The target was a periplasmic protein from Prevotella, possibly a single domain of it: MKKIVLTMVALLSMNLAYAGSGIAAPADEAKVYDMSVNYRKLGMCLGLDYDQMDAVEMIHKRFCDDMMEAAAAEKDKQEELLQKAVLRDLRYMRAVLDQRQYRKYQQLLNVTLRNRGLIK

The starting binder was a nanobody (VHH), numbered sequentially along its chain: QVQLQESGGGLVQAGDSLRLSCTTSGSISRFFLIGWFRQAPGEEREFGASIFRNGKTAYADSVKGRFTISRDNAKNTVYLQMNSLKAEDTAVYYCAALPPRRYADPPDLFYWGQGTQVTVSS

Predicted complex (target, then binder):
Amino acid sequence: MKKIVLTMVALLSMNLAYAGSGIAAPADEAKVYDMSVNYRKLGMCLGLDYDQMDAVEMIHKRFCDDMMEAAAAEKDKQEELLQKAVLRDLRYMRAVLDQRQYRKYQQLLNVTLRNRGLIK
Amino acid sequence: QVQLQESGGGLVQAGDSLRLSCTTSGSISRFFLIGWFRQAPGEEREFGASIFRNGKTAYADSVKGRFTISRDNAKNTVYLQMNSLKAEDTAVYYCAALPPRRYADPPDLFYWGQGTQVTVSS
């Protein structure tokens, strides 16, 4: 449990650690929406083959763009746009990942969003 | 510009079978995967089945064992054979294709068909 959580945090928190590193970044809403990852490490964590790697990178990069769009929106629209971005990302990932890979991706995403304060 | 055209939808009775077709305007083998999503009234569009370029298939739990996805590269067509249909299978069925990165259109990534209605009366 702890080992798996630390691995997930390391894979995604390369940018999380930057955002939460004690830099005086006040509630900088844009930084917490940055979902950038190291795709090679993500692929190794999920056990992706070559076609899955390319598809996951394409889908996740679109997700990153959607999240930055949510960050740039008016505050009263941000939660709606975030929810739409997450639902689209997971819908597409479900078509590309097998059930074990998808479940692990969901866990990683949920931990990241919760740690960023974007979901409860 | 990729075009996907679904056909084969219709009204059937519970327990019947139906075969959907999705024909592409270009070579089907260029896509990483082609699949079927479905959307019941008032619901989110949900994954049904997919077939990868390498022939591997995946199914949602709700359709596994009843639906079979297949393809015919010579006809640039993907099929969804739907057996033992239930009322809850009533939905608009959409064909979707994920192209390689060099052919992706950034706004949506997937190319979508117009949808074909499947209605299962009980």

All structures and binding outcomes described here were computed, and none was measured in an assay.

The predicted effect of L109F on binding was essentially null. In the binder's CDR3, Leu109 lay against target Met58, Ile59 and Arg62, and phenylalanine kept these partners while also reaching Tyr92. Other contacts were gained and lost, which may have offset the added surface. The starting design remained the incumbent.

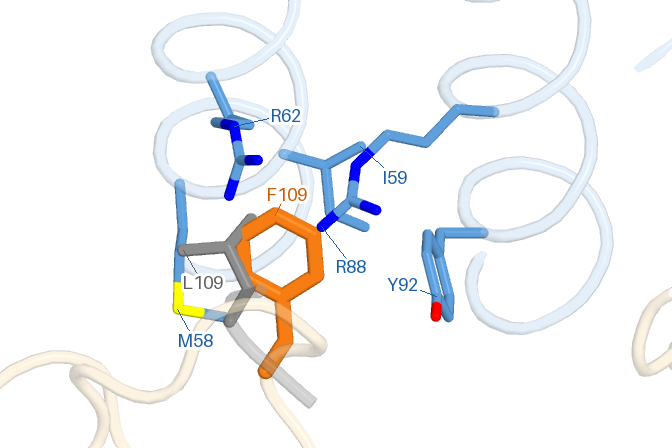
L109F is shown with the old side chain in gray, the new one in orange, and target Met58, Ile59, Arg62, Arg88 and Tyr92 in blue. Here and below, any dashes link polar atoms that lie close in one sampled model; the discussion ignores those that don't recur across predictions.

For the F32S mutant, the predicted strength of binding grew. Phe32 in CDR1 had rested on target Asp54 and Met58, whereas serine made no lasting contact. Elsewhere, hydrogen bonds formed from binder Asn54 to target Asp51 and from binder Lys56 to target Gln52, and binder Arg101 gained a salt bridge to target Asp54. Binder Leu33 lost target Val96, and binder Arg53 lost its salt bridge to target Asp51. Removing a bulky ring beside an acidic patch may have let the polar groups pair more favorably. This mutant became the incumbent.

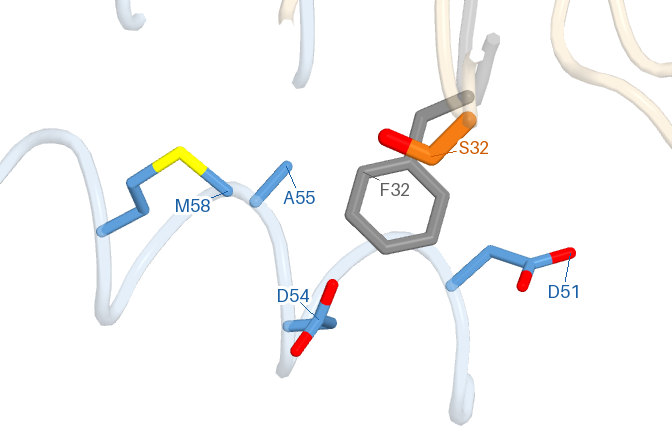
F32S is shown with target Asp51, Asp54, Ala55 and Met58.

K56R was evaluated for its effect on binding, and the prediction was neutral. Lys56 in CDR2 formed a salt bridge with target Asp49 and a hydrogen bond with Gln52. Arginine kept the bridge and added one to target Asp98, but only leaned against Gln52. The exchange of polar contacts appeared to be an even one, and lysine was retained.

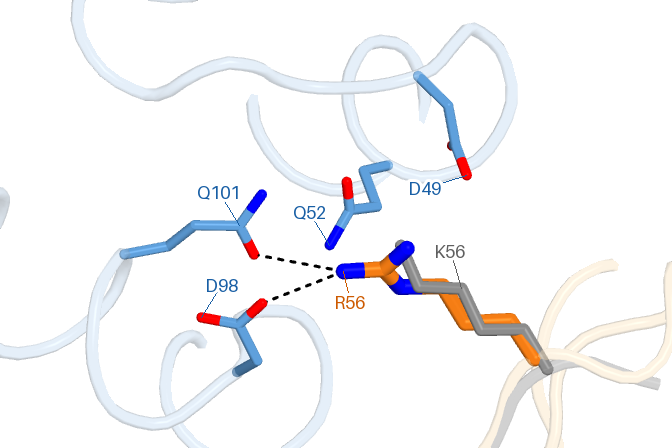
K56R is shown with target Asp49, Gln52, Asp98 and Gln101.

In terms of predicted binding, R53G left the binder on par with the incumbent. Arg53 in CDR2 only grazed target Asp51 at this stage, and glycine had no persistent partner. The side chain presumably contributed little in this background, and the mutation was not kept.

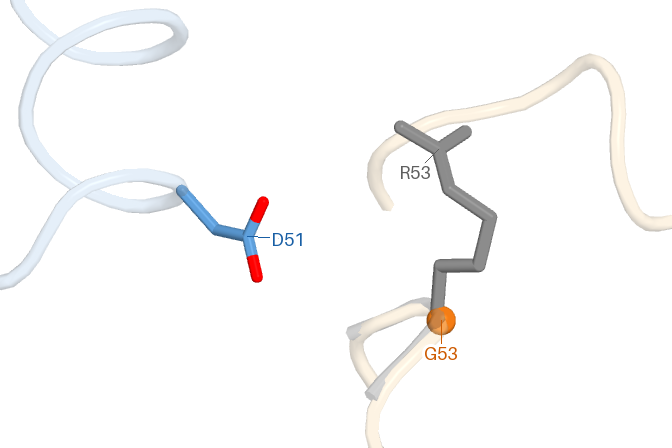
R53G is shown with target Asp51.

The computed effect of L33Q on binding was strongly unfavorable. Leu33 in CDR1 sat against target Ala95, while glutamine lay against Val96. Binder Phe37 lost target Arg91, and binder Phe52 and Asn54 lost contacts with target Asp51, although CDR2 made new polar links to target Asp49 and Asp51. A likely cause was the cost of placing a polar amide against nonpolar side chains that cannot hydrogen-bond to it. Leucine stayed.

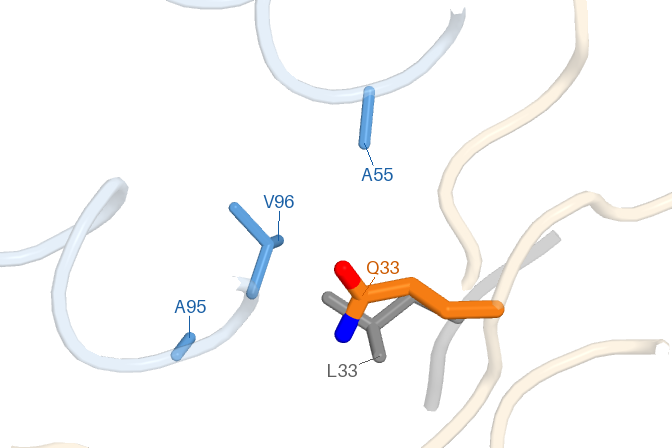
L33Q is shown with target Ala55, Ala95 and Val96.

For the L98F mutant, the modelled strength of binding shrank. Leu98 in CDR3 contacted target Ala55 and Met58, and phenylalanine extended this to Ile59. Binder Ser32 and Arg53 gained contacts with target Asp51 as binder Phe52 and Asn54 lost theirs, and binder Leu33 moved from target Ala95 to Val96. The larger ring may have disturbed the fit of neighboring loops despite covering more of the target. The incumbent was unchanged.

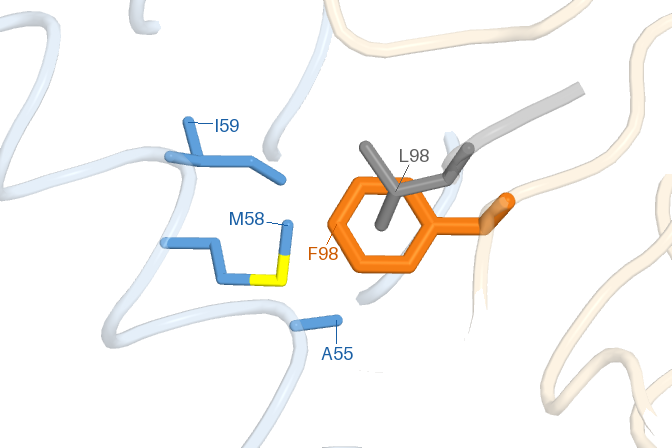
L98F is shown with target Ala55, Met58 and Ile59.

When P106S was assessed for binding, the predicted effect was neutral. Pro106 in CDR3 made a backbone hydrogen bond to target Arg62, which serine did not maintain. Binder Arg101 gained a backbone hydrogen bond to target Asp54, while some contacts with target Gln52 and Tyr92 disappeared. The contacts did not explain why these losses cost so little. The mutation was set aside.

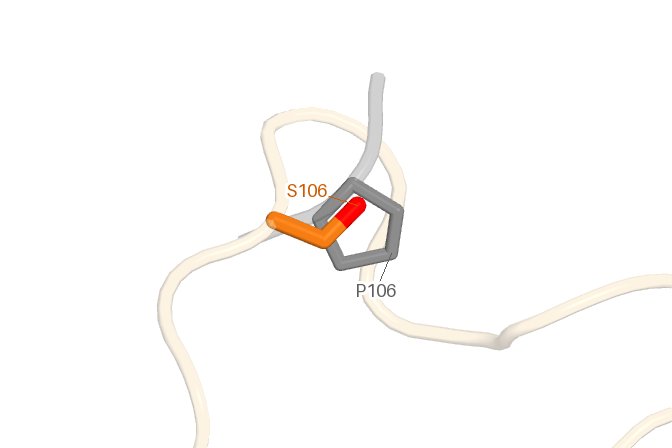
P106S is shown, with no target residue near enough to draw.

In binding the target, P107I was predicted to be inferior to the incumbent. The backbone of Pro107 in CDR3 hydrogen-bonded to target Arg62 and Arg88, and isoleucine kept only the bond to Arg62. The adjacent binder Asp108 also lost a hydrogen bond to target Tyr92. A bulky, branched residue may have distorted this turn of the loop, and proline was retained.

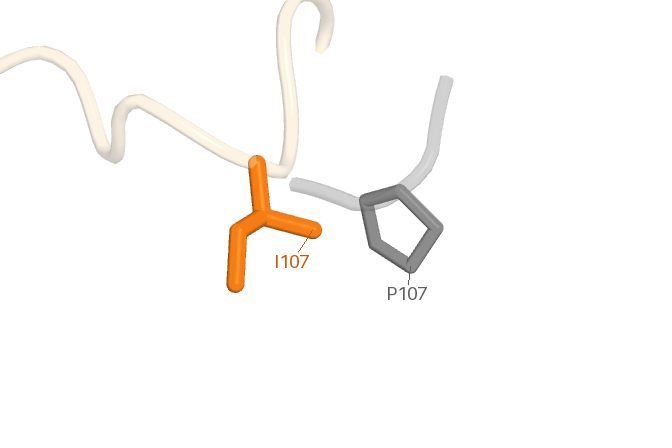
P107I is shown with the old binder laid onto the new pose and no target residue near enough to draw.

The predicted effect of A58V on binding was favorable. Ala58 in CDR2 had only brushed target Ala95, whereas valine made light contact along Arg94, Ala95, Val96 and Leu97. With no contact changes elsewhere, the somewhat larger nonpolar side chain plausibly filled spare room at the end of this target helix. The incumbent became F32S+A58V.

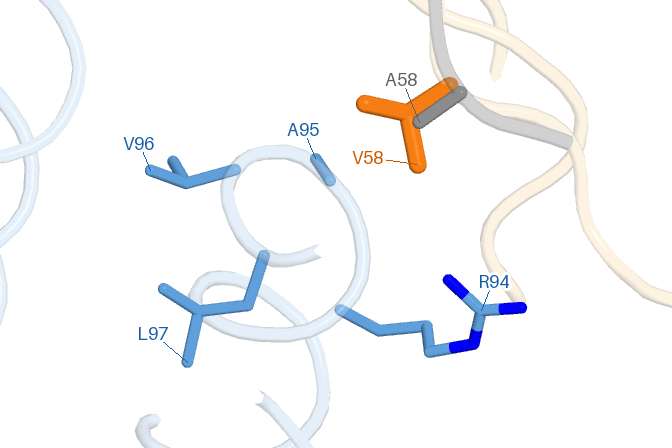
A58V is shown with target Arg94, Ala95, Val96 and Leu97.

For P106S, now made on the new incumbent, the predicted strength of binding persisted. This time serine preserved the backbone hydrogen bond to target Arg62, and the only loss was between binder Leu109 and target Tyr92. The results in both backgrounds suggested that the proline ring mattered little here. The mutation was again not adopted.

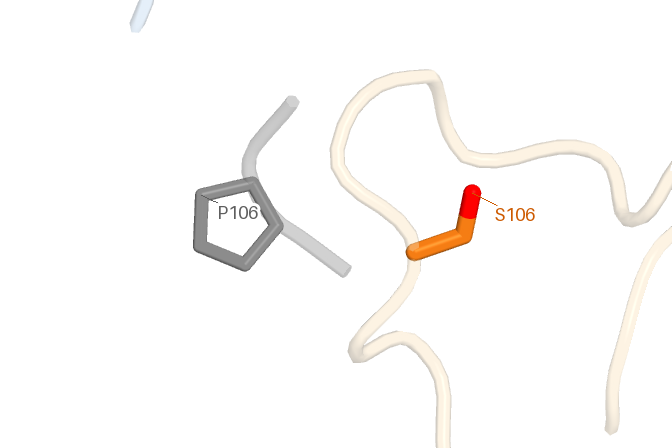
P106S is shown with the old binder superimposed on the new pose and no target residue within drawing range.

Y59E was evaluated for binding, and the computed call was neutral. Tyr59 in CDR2 hydrogen-bonded to target Arg94 through its backbone, and glutamate did the same without forming a salt bridge. A main-chain contact can survive a very different side chain, which probably accounted for the tolerance. Tyrosine stayed.

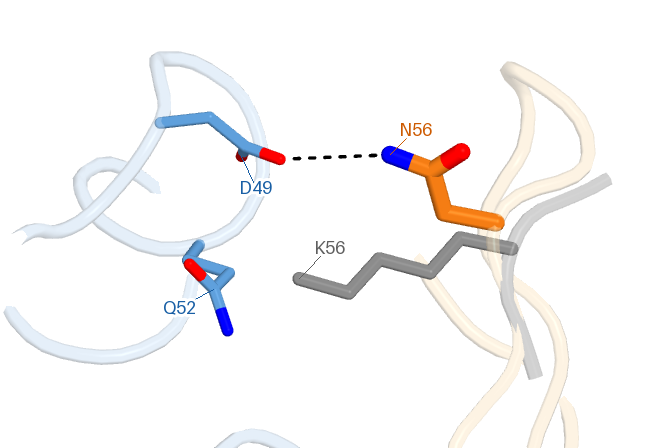
Y59E is shown, with no target residue close enough to include.

In terms of expected binding, F110E made the binder far inferior to the incumbent. Phe110 in CDR3 lay against target Tyr92. Glutamate still touched that tyrosine and gained a salt bridge to target Arg88, but binder Arg101 lost target Met58, binder Pro106 lost its bond to target Arg62, and binder Leu98 traded target Ala55 for Ile59. The new charge pair apparently could not repay the loss of aromatic packing and the cost of partly burying a carboxylate. The mutation was rejected.

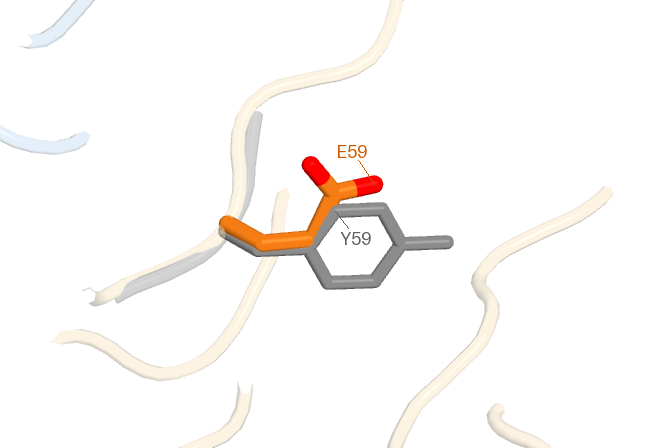
F110E is shown with target Arg88 and Tyr92.

The modelled effect of S50V on binding was unfavorable. Ser50 in CDR2 both touched target Ala95 and hydrogen-bonded to its backbone. Valine, having no hydroxyl, kept only the packing. Among other shifts, binder Phe37 lost target Arg91 and binder Pro107 lost its bond to target Arg88. The site seemed to need a small group able to satisfy the target's main chain, and serine was retained.

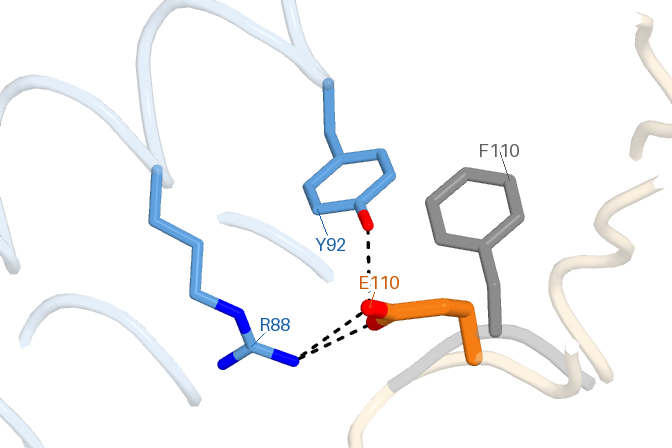
S50V is shown with target Ala95.

For the F52L mutant, the computed strength of binding grew. Phe52 in CDR2 contacted target Asp51, Gln52 and Val96, and leucine kept Asp51 and Gln52. Binder Leu33 took up the contact with target Val96, and binder Arg53 formed salt bridges with target Asp51 and Asp54. Against this, binder Lys56, Pro107 and Leu109 lost their links to target Asp49, Arg88 and Tyr92, respectively. The smaller side chain may have let CDR2 settle better against the acidic patch. F52L was carried into the incumbent.

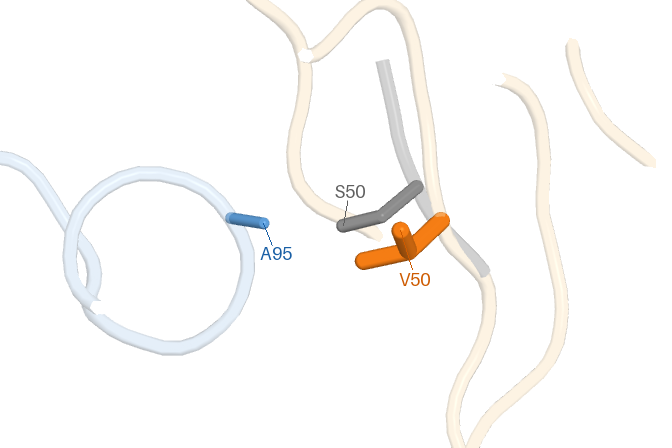
F52L is shown with target Asp51, Gln52, Ala95 and Val96.



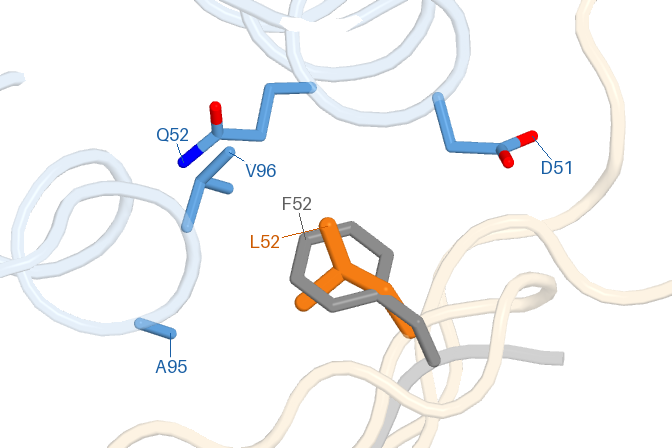

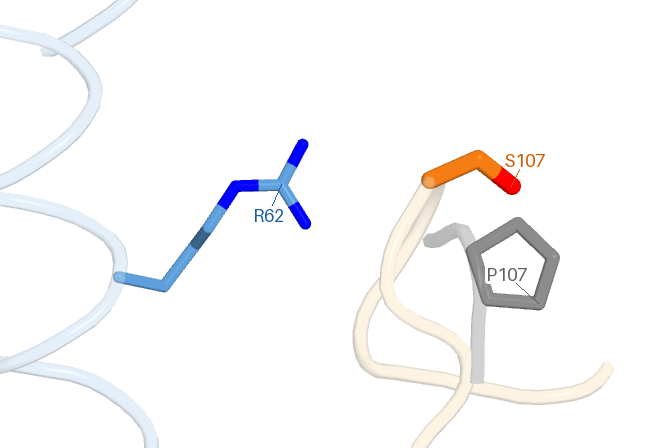

QVQLQESGGGLVQAGDSLRLSCTTSGSISRFSLIGWFRQAPGEEREFGASILRNGKTVYADSVKGRFTISRDNAKNTVYLQMNSLKAEDTAVYYCAALPPRRYADPPDLFYWGQGTQVTVSS

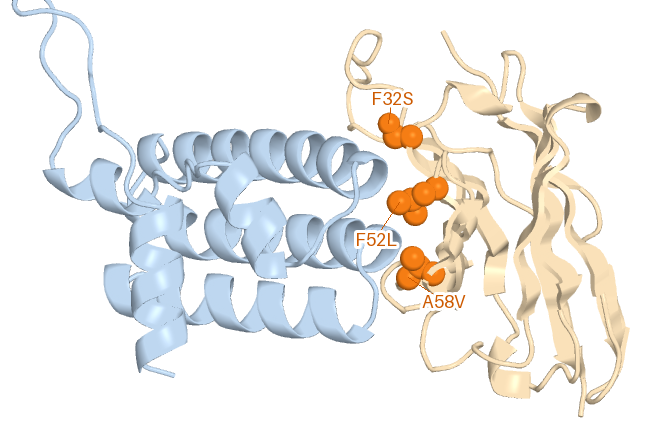